# Side chains at the interface of a KdgF minibinder

The target is KdgF, a pectin degradation protein. Its binding site combines beta strands and loops, and a 72-residue minibinder lies across them with two helices. All structures and binding effects described here are computed, not measured.

Target sequence: MRRYFIDDETPWEELGDGIKRKIITWSDDLMMVCVHFAKGAIGTPHKHDIHDQIAYVAAGSFEVVIEGEKRILKTGDAYMAVKNEMHGVVSLEEGSVLIDTFSPKRADFL

Starting binder sequence: SDDADEAADFYRRVAKTFSDKARARPGASPAYKQQLLDHALSGVKFARELGNDDLGDELMGVAEDAFPDLLN

The two are predicted to dock like this:
């Protein structure tokens, strides 16, 4: 569990292919993650067996696909993907940012 | 279906992007080529799960061209 997140004290984790991540804070039941995308970088489509996810667009814009529906989300917009829903994104602008929240926590990130 | 058509461009972009990365890096490690293949195949898988088998077959062809050693 992490009670505070201090951005300039937390290094980025490079994930490759234009994507990097910071884990913001977590408990057993919640995790918040910051994900930064180069222009055109793809969050490949996937689904989670046990997690619901909210993703908030903190910067830039994304093309978002959930199941079979496509939508463009810009700064200030968000999506929900509940467990077993396929979702994927394409960053449309350099430096686009998603703030991802998961319930329960993504223990595989730790 | 109409829902699969809305997502079709996204699945094409997934398969093409990671296939193009593989073609640009013929000397890439086997581990990295497998990662690129797994990404490209995610577009195929989900196109088929949404019932768009024609798109799934199209995108499988794209991946087979880019990853002949892993898929043939």
């Amino acid at each position: 569990m992490r009670r505070y997140f201090i951005d300039d004290e937390t290094p980025w984790e490079e994930l490759g292919d234009g994507i990097k991540r910071k884990i913001i804070t977590w408990s057993d039941d919640l995790m918040m993650v910051c994900v930064h995308f180069a222009k055109g970088a793809i969050g490949t489509p996937h689904k989670h067996d046990i997690h619901d996810q909210i993703a908030y667009v903190a910067a830039g814009s994304f093309e978002v696909v959930i199941e079979g529906e496509k939508r463009i989300l810009k700064t200030g917009d968000a999506y929900m993907a509940v467990k077993n829903e396929m979702h994927g994104v394409v960053s449309l602008e350099e430096g686009s940012v998603l703030i991802d929240t998961f319930s329960p926590k993504r223990a595989d990130f730790l | 279906s109409d829902d699969a058509d809305e997502a079709a461009d996204f699945y094409r972009r997934v398969a093409k992007t990671f296939s193009d990365k593989a073609r640009a890096r013929p000397g890439a490690s086997p581990a990295y080529k497998q990662q690129l293949l797994d990404h490209a195949l995610s577009g195929v898988k989900f196109a088929r799960e949404l019932g768009n088998d024609d798109l799934g077959d199209e995108l499988m062809g794209v991946a087979e061209d880019a990853f002949p050693d892993l898929l043939n």

Each variant makes one or two swaps in the incumbent, the best binder so far, and is compared with it. Swaps carry forward only when a variant becomes the incumbent.

## The two helices and the target's loops

Tighter or looser binding after Y32F/F46L?

Prediction: Much looser. In the starting design, Y32 hydrogen-bonds to target D17, and F46 rests against target P45, H46, K47 and M86. The swaps remove the bonding hydroxyl from one and the aromatic ring from the other. The variant has no reliable bound pose, and either loss could be responsible.

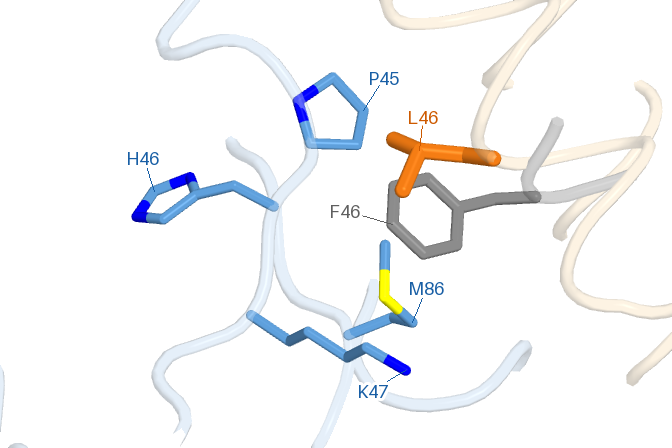
Binder swap F46L beside target P45, H46, K47 and M86, with the old side chain gray, the new one orange and target residues blue. Here and below, any dashes link polar atoms that lie close in one sampled model; the text counts only contacts that most of the models share.

Does E6L/Y32L improve recognition of the target?

Prediction: No, recognition worsens. Binder E6 only grazes target G68, E69 and K70, while Y32 bonds to target D17. Leucine offers neither a charge to complement the lysine nor a hydrogen bond for the aspartate. That may explain the result, though the variant's placement is too uncertain to show new contacts.

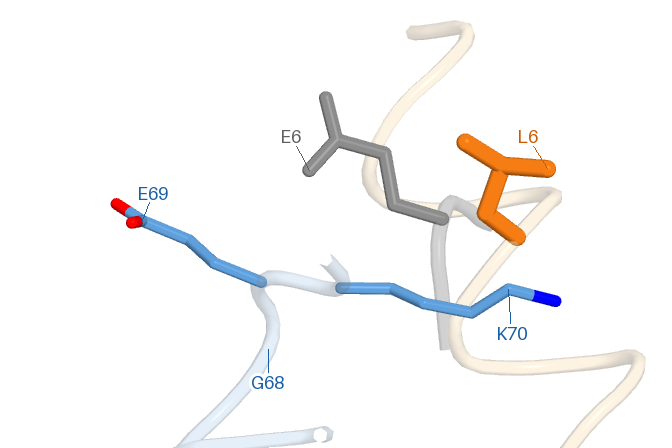
Binder swap E6L near target G68, E69 and K70.

What is the effect of A4G/F46N on binding?

Prediction: Unfavourable, as binding suffers. Binder A4 hardly reaches target G68, but glycine can destabilise a helix. Asparagine puts a small polar group where the F46 ring covers target P45 and M86. No dependable pose emerges, and the two effects cannot be separated.

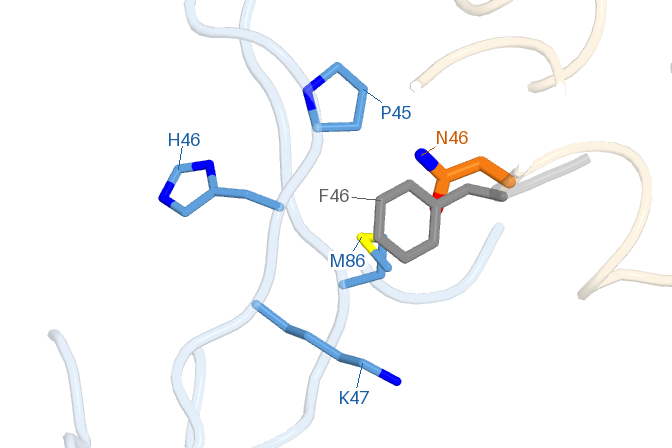
Binder swap F46N with target P45, H46, K47 and M86.

Does the L50H variant bind more or less avidly than the incumbent?

Prediction: Less avidly. L50, on the binder's second helix, just brushes target E67 and G68. Histidine is more polar and differently shaped, and the variant cannot be placed with confidence. The leucine's faint contacts do little to explain the loss.

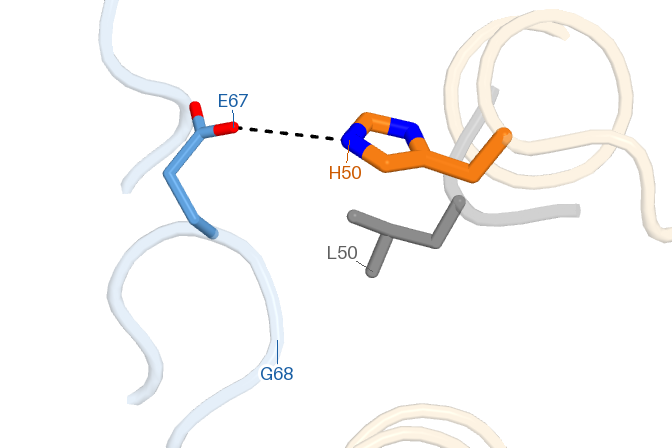
Binder swap L50H next to target E67 and G68.

After F18V/E49R, does the binder attach better than before?

Prediction: No, it attaches far less well. Binder F18 lies against target D17, I42 and T44, and E49 forms a salt bridge with target K47. Valine has less reach, and arginine brings a positive charge towards a positive partner. Either could contribute, but the bound arrangement is unresolved.

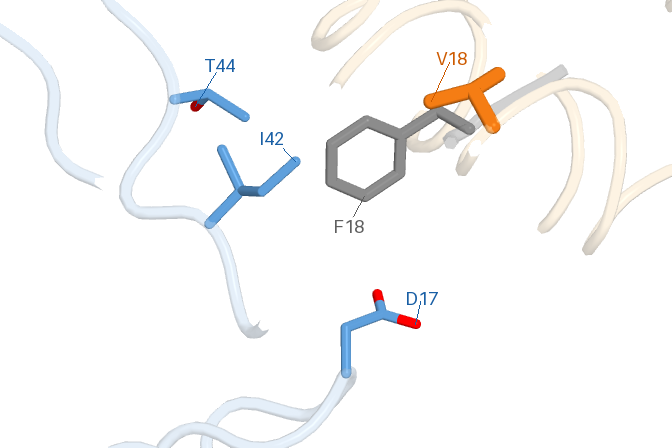
Binder swap F18V, laid onto the incumbent's pose, with target D17, I42 and T44.

Is binding tighter or looser with Y11V/L50T?

Prediction: Looser. Binder Y11 leans on target P45 and M86, and L50 skims target E67 and G68. Both replacements are smaller and branch close to the backbone, which helices tend to disfavour. Without a trustworthy pose, lost packing and weaker helices are both possible causes.

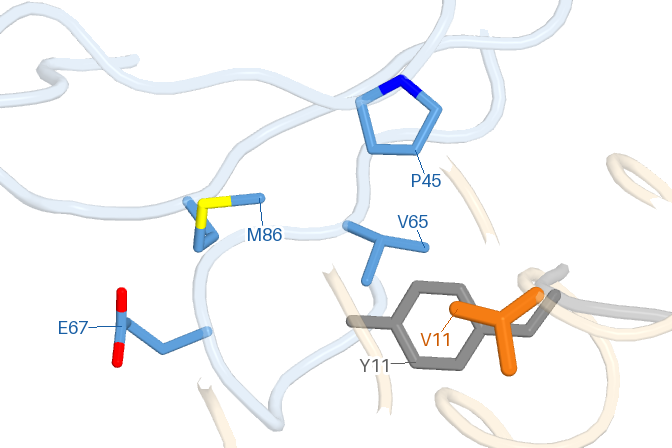
Binder swap Y11V among target P45, V65, E67 and M86.

## The first helix and the target's strands

Does A7V/R13K confer better recognition of the target?

Prediction: Yes, recognition improves. Binder A7 touches only target G68, whereas the larger V7 also reaches V65 and E69. Binder K13 keeps the arginine's salt bridge to target E63 and its contact with V90, but leaves I42, and binder F18 loses touch with target T44. The valine's extra packing is a plausible cause, although neither swap is tested alone. This variant becomes the incumbent.

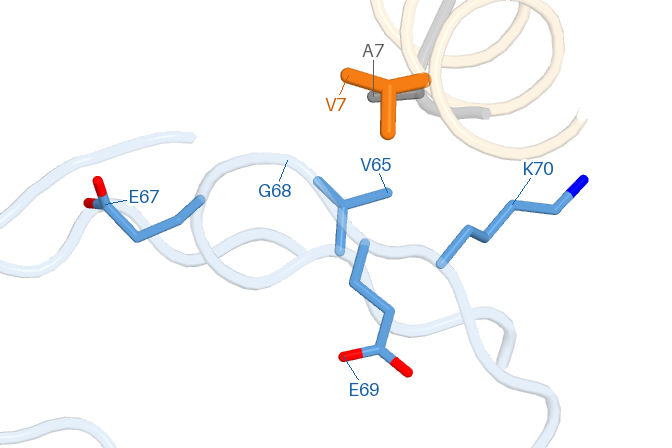
Binder swap A7V with target V65, E67, G68, E69 and K70.

How does F10H affect binding to the target?

Prediction: Very unfavourably. Binder F10 spreads over target P45, E63, V65, G88, V89 and V90, a largely nonpolar patch. The smaller, more polar histidine ring probably suits that surface poorly, and the variant finds no convincing pose.

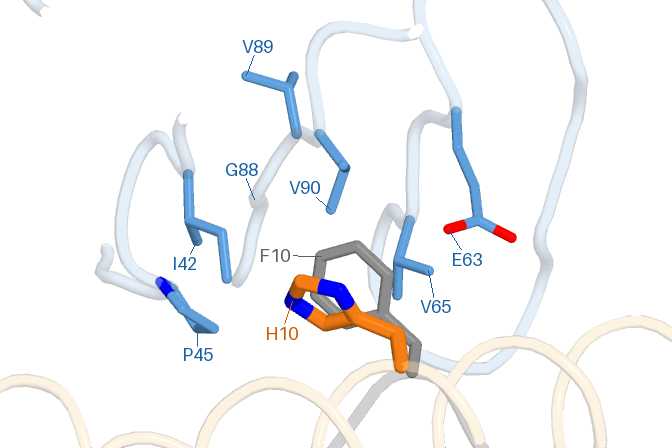
Binder swap F10H, laid onto the incumbent's pose, with target I42, P45, E63, V65, G88, V89 and V90.

## Along the second helix

Is the target bound more or less avidly after E49L?

Prediction: Far less avidly. Leucine cannot replace the salt bridge from binder E49 to target K47, and the variant's position on the target becomes uncertain. Because this swap comes alone, it suggests that the charge pair matters greatly.

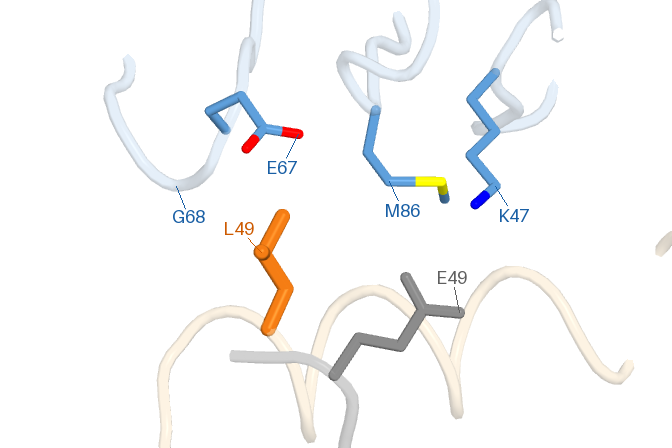
Binder swap E49L near target K47, E67, G68 and M86.

Does the binder attach better with F46W/E49Q?

Prediction: No, it attaches much less well. Tryptophan may be too bulky for the spot F46 occupies against target P45, H46, K47 and M86. Glutamine keeps roughly the shape of E49 but lacks the charge that pairs with target K47. No reliable pose results, and neither swap can be blamed alone.

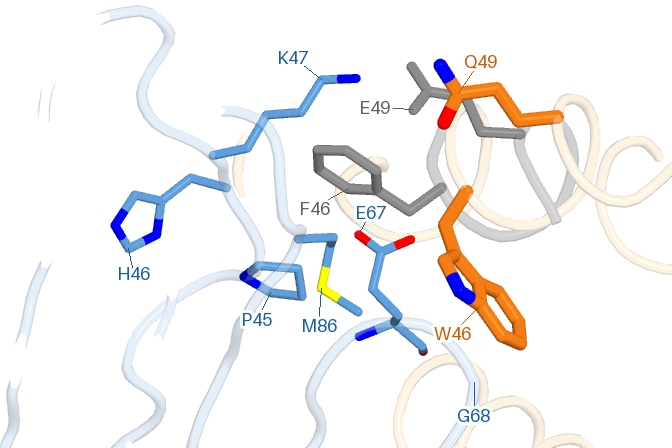
Binder swaps F46W/E49Q, laid onto the incumbent's pose, with target P45, H46, K47, E67, G68 and M86.

Tighter or looser binding after Y32R?

Prediction: Tighter. Binder Y32 touches and hydrogen-bonds to target D17, whereas R32 makes a salt bridge with it. Binder K21 loses its packing against that aspartate, but the new pairing of opposite charges appears to more than compensate. Y32R is carried forward.

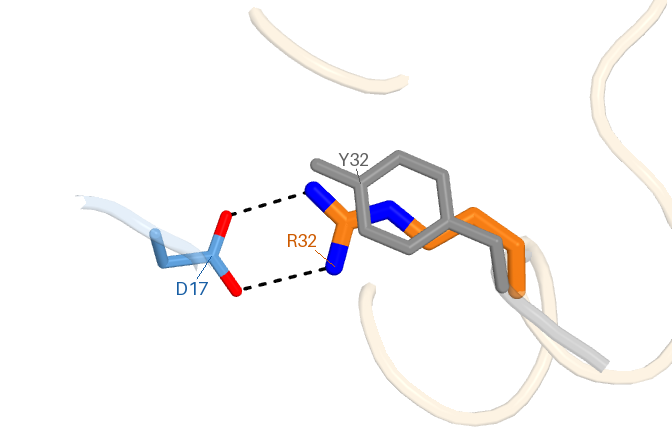
Binder swap Y32R beside target D17.

Does G43A in the binder improve recognition of the target?

Prediction: Yes, it does. Neither glycine nor alanine at this position makes a steady contact with the target, so contacts do not explain the gain. Alanine favours helices and may steady the stretch carrying binder H39, S42 and F46. The variant takes over as incumbent.

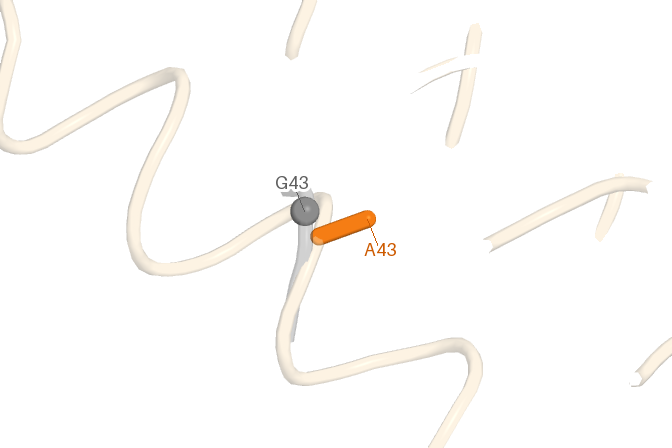
Binder swap G43A, with no target residue close enough to be drawn.

## The rings around target P45

What does Y11F/R25D do to binding?

Prediction: Binding improves. Binder F11 meets target P45 and M86 just as the tyrosine does, and loop position 25 has no lasting target contact before or after. Binder F10 and L50 lose contact with target V89 and G68, respectively. None of this explains the gain, which could come from shedding a hydroxyl near nonpolar residues or from reversing the loop residue's charge. Both swaps are kept.

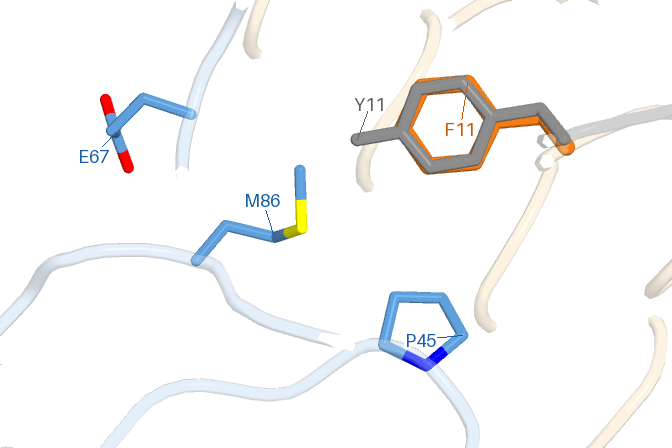
Binder swap Y11F with target P45, E67 and M86.

Does the F46I variant bind more or less avidly than the incumbent?

Prediction: Much less avidly. Isoleucine still meets target P45 and M86 but misses H46 and K47. Binder H39 also loses its hydrogen bond to target T44, and binder S42 parts from target P45. New contacts from binder F10 to target E63 and V89, and from binder V14 to target I42, do not compensate. A flat ring seems to seat the second helix in a way that a branched chain cannot.

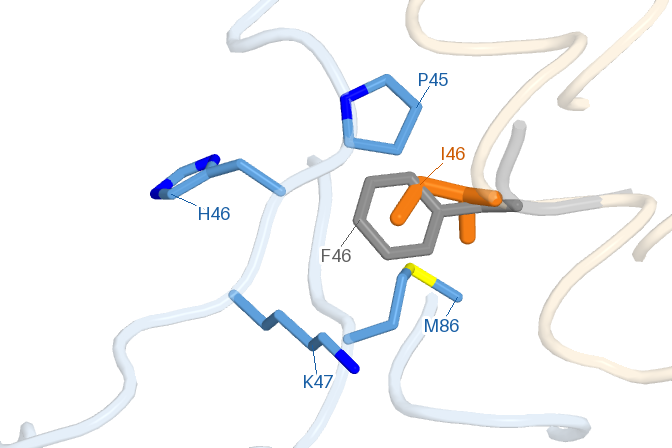
Binder swap F46I against target P45, H46, K47 and M86.

After F10L/H39S, does the binder attach better than before?

Prediction: No, far less well. Binder F10 covers target P45, V65, G88 and V90, of which leucine retains only V65. Binder H39 rests on and hydrogen-bonds to target T44, which the short serine scarcely reaches. Binder V14 gains contact with target I42, but both helices lose contacts, and each swap's share of the harm is unknown.

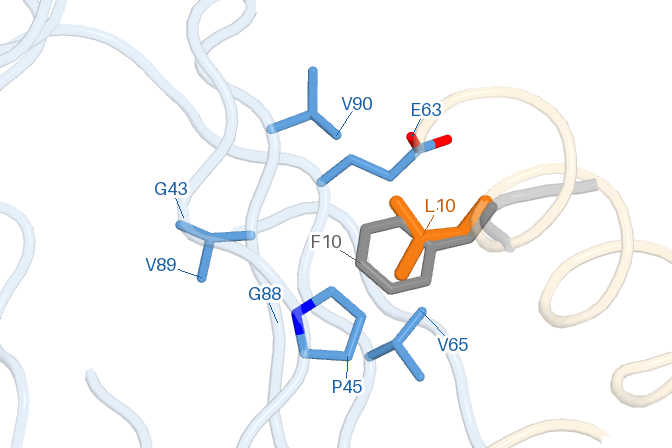
Binder swap F10L with target G43, P45, E63, V65, G88, V89 and V90.

Is binding tighter or looser with F46Y?

Prediction: Neither, really. Tyrosine keeps the phenylalanine's contacts with target P45, H46, K47 and M86. The shared six-membered ring appears to be what counts, with the hydroxyl tolerated. The incumbent keeps F46.

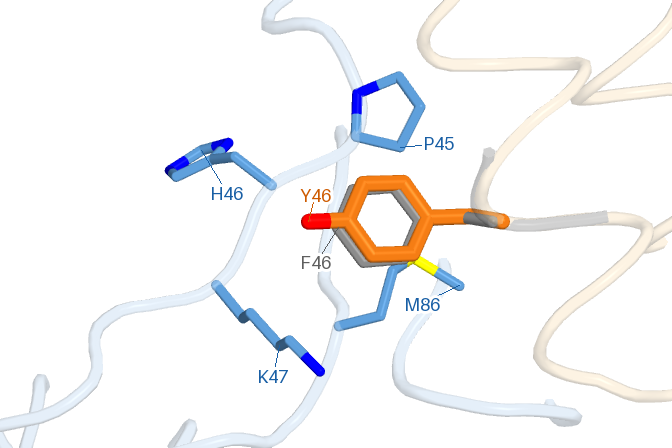
Binder swap F46Y beside target P45, H46, K47 and M86.

Does F10Y/F11Y confer improved recognition of the target?

Prediction: No, recognition is about the same. Both rings keep their packing partners, and Y10 adds a hydrogen bond to the backbone of target G43. Binder L50 trades target E67 for G68. The cost of taking hydroxyls out of water may offset the new bond, or the swaps may cancel each other. The incumbent stays.

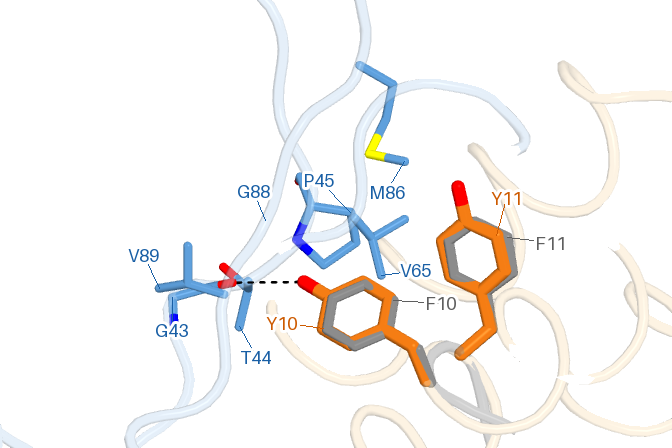
Binder swaps F10Y/F11Y with target G43, T44, P45, V65, M86, G88 and V89.

## The whole interface

The best design of the series carries A7V/Y11F/R13K/R25D/Y32R/G43A. It has a confidently modelled interface and is predicted to bind far better than the start.

Final binder sequence: SDDADEVADFFRKVAKTFSDKARADPGASPARKQQLLDHALSAVKFARELGNDDLGDELMGVAEDAFPDLLN

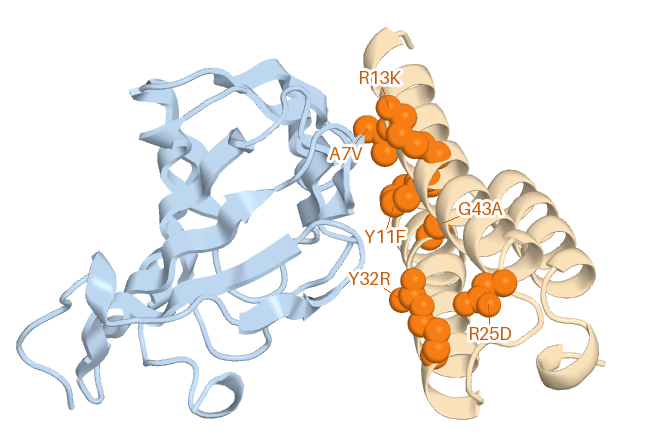
The final complex, with the target pale blue, the binder pale orange and side chains that differ from the start as orange spheres.

Some contacts vary between models. In the final one, binder K13 lies on target I42 and V90 without the E63 salt bridge, and binder F18 and K21 again touch target T44 and D17, respectively.

What does this target want from a binder?

The predictions favour six-membered aromatic rings around target P45. Binder position 10 also covers target V65, G88 and V90, position 11 meets target M86, and position 46 extends to target H46, K47 and M86. Phenylalanine serves at all three, and the variants with tyrosine there fare about as well.

Around these rings, the predictions favour complementary charges, with binder E49 facing target K47 and binder R32 facing target D17. They also prefer alanine to glycine at binder position 43. Valine at 7, lysine at 13, phenylalanine at 18, aspartate at 25 and a hydrogen-bonding histidine at 39 belong to the best design, but their support comes only from paired swaps.

The changes to avoid, because they are expected to weaken binding, are histidine at binder position 10 or 50, a smaller nonaromatic side chain at 46, and loss of the negative charge at 49.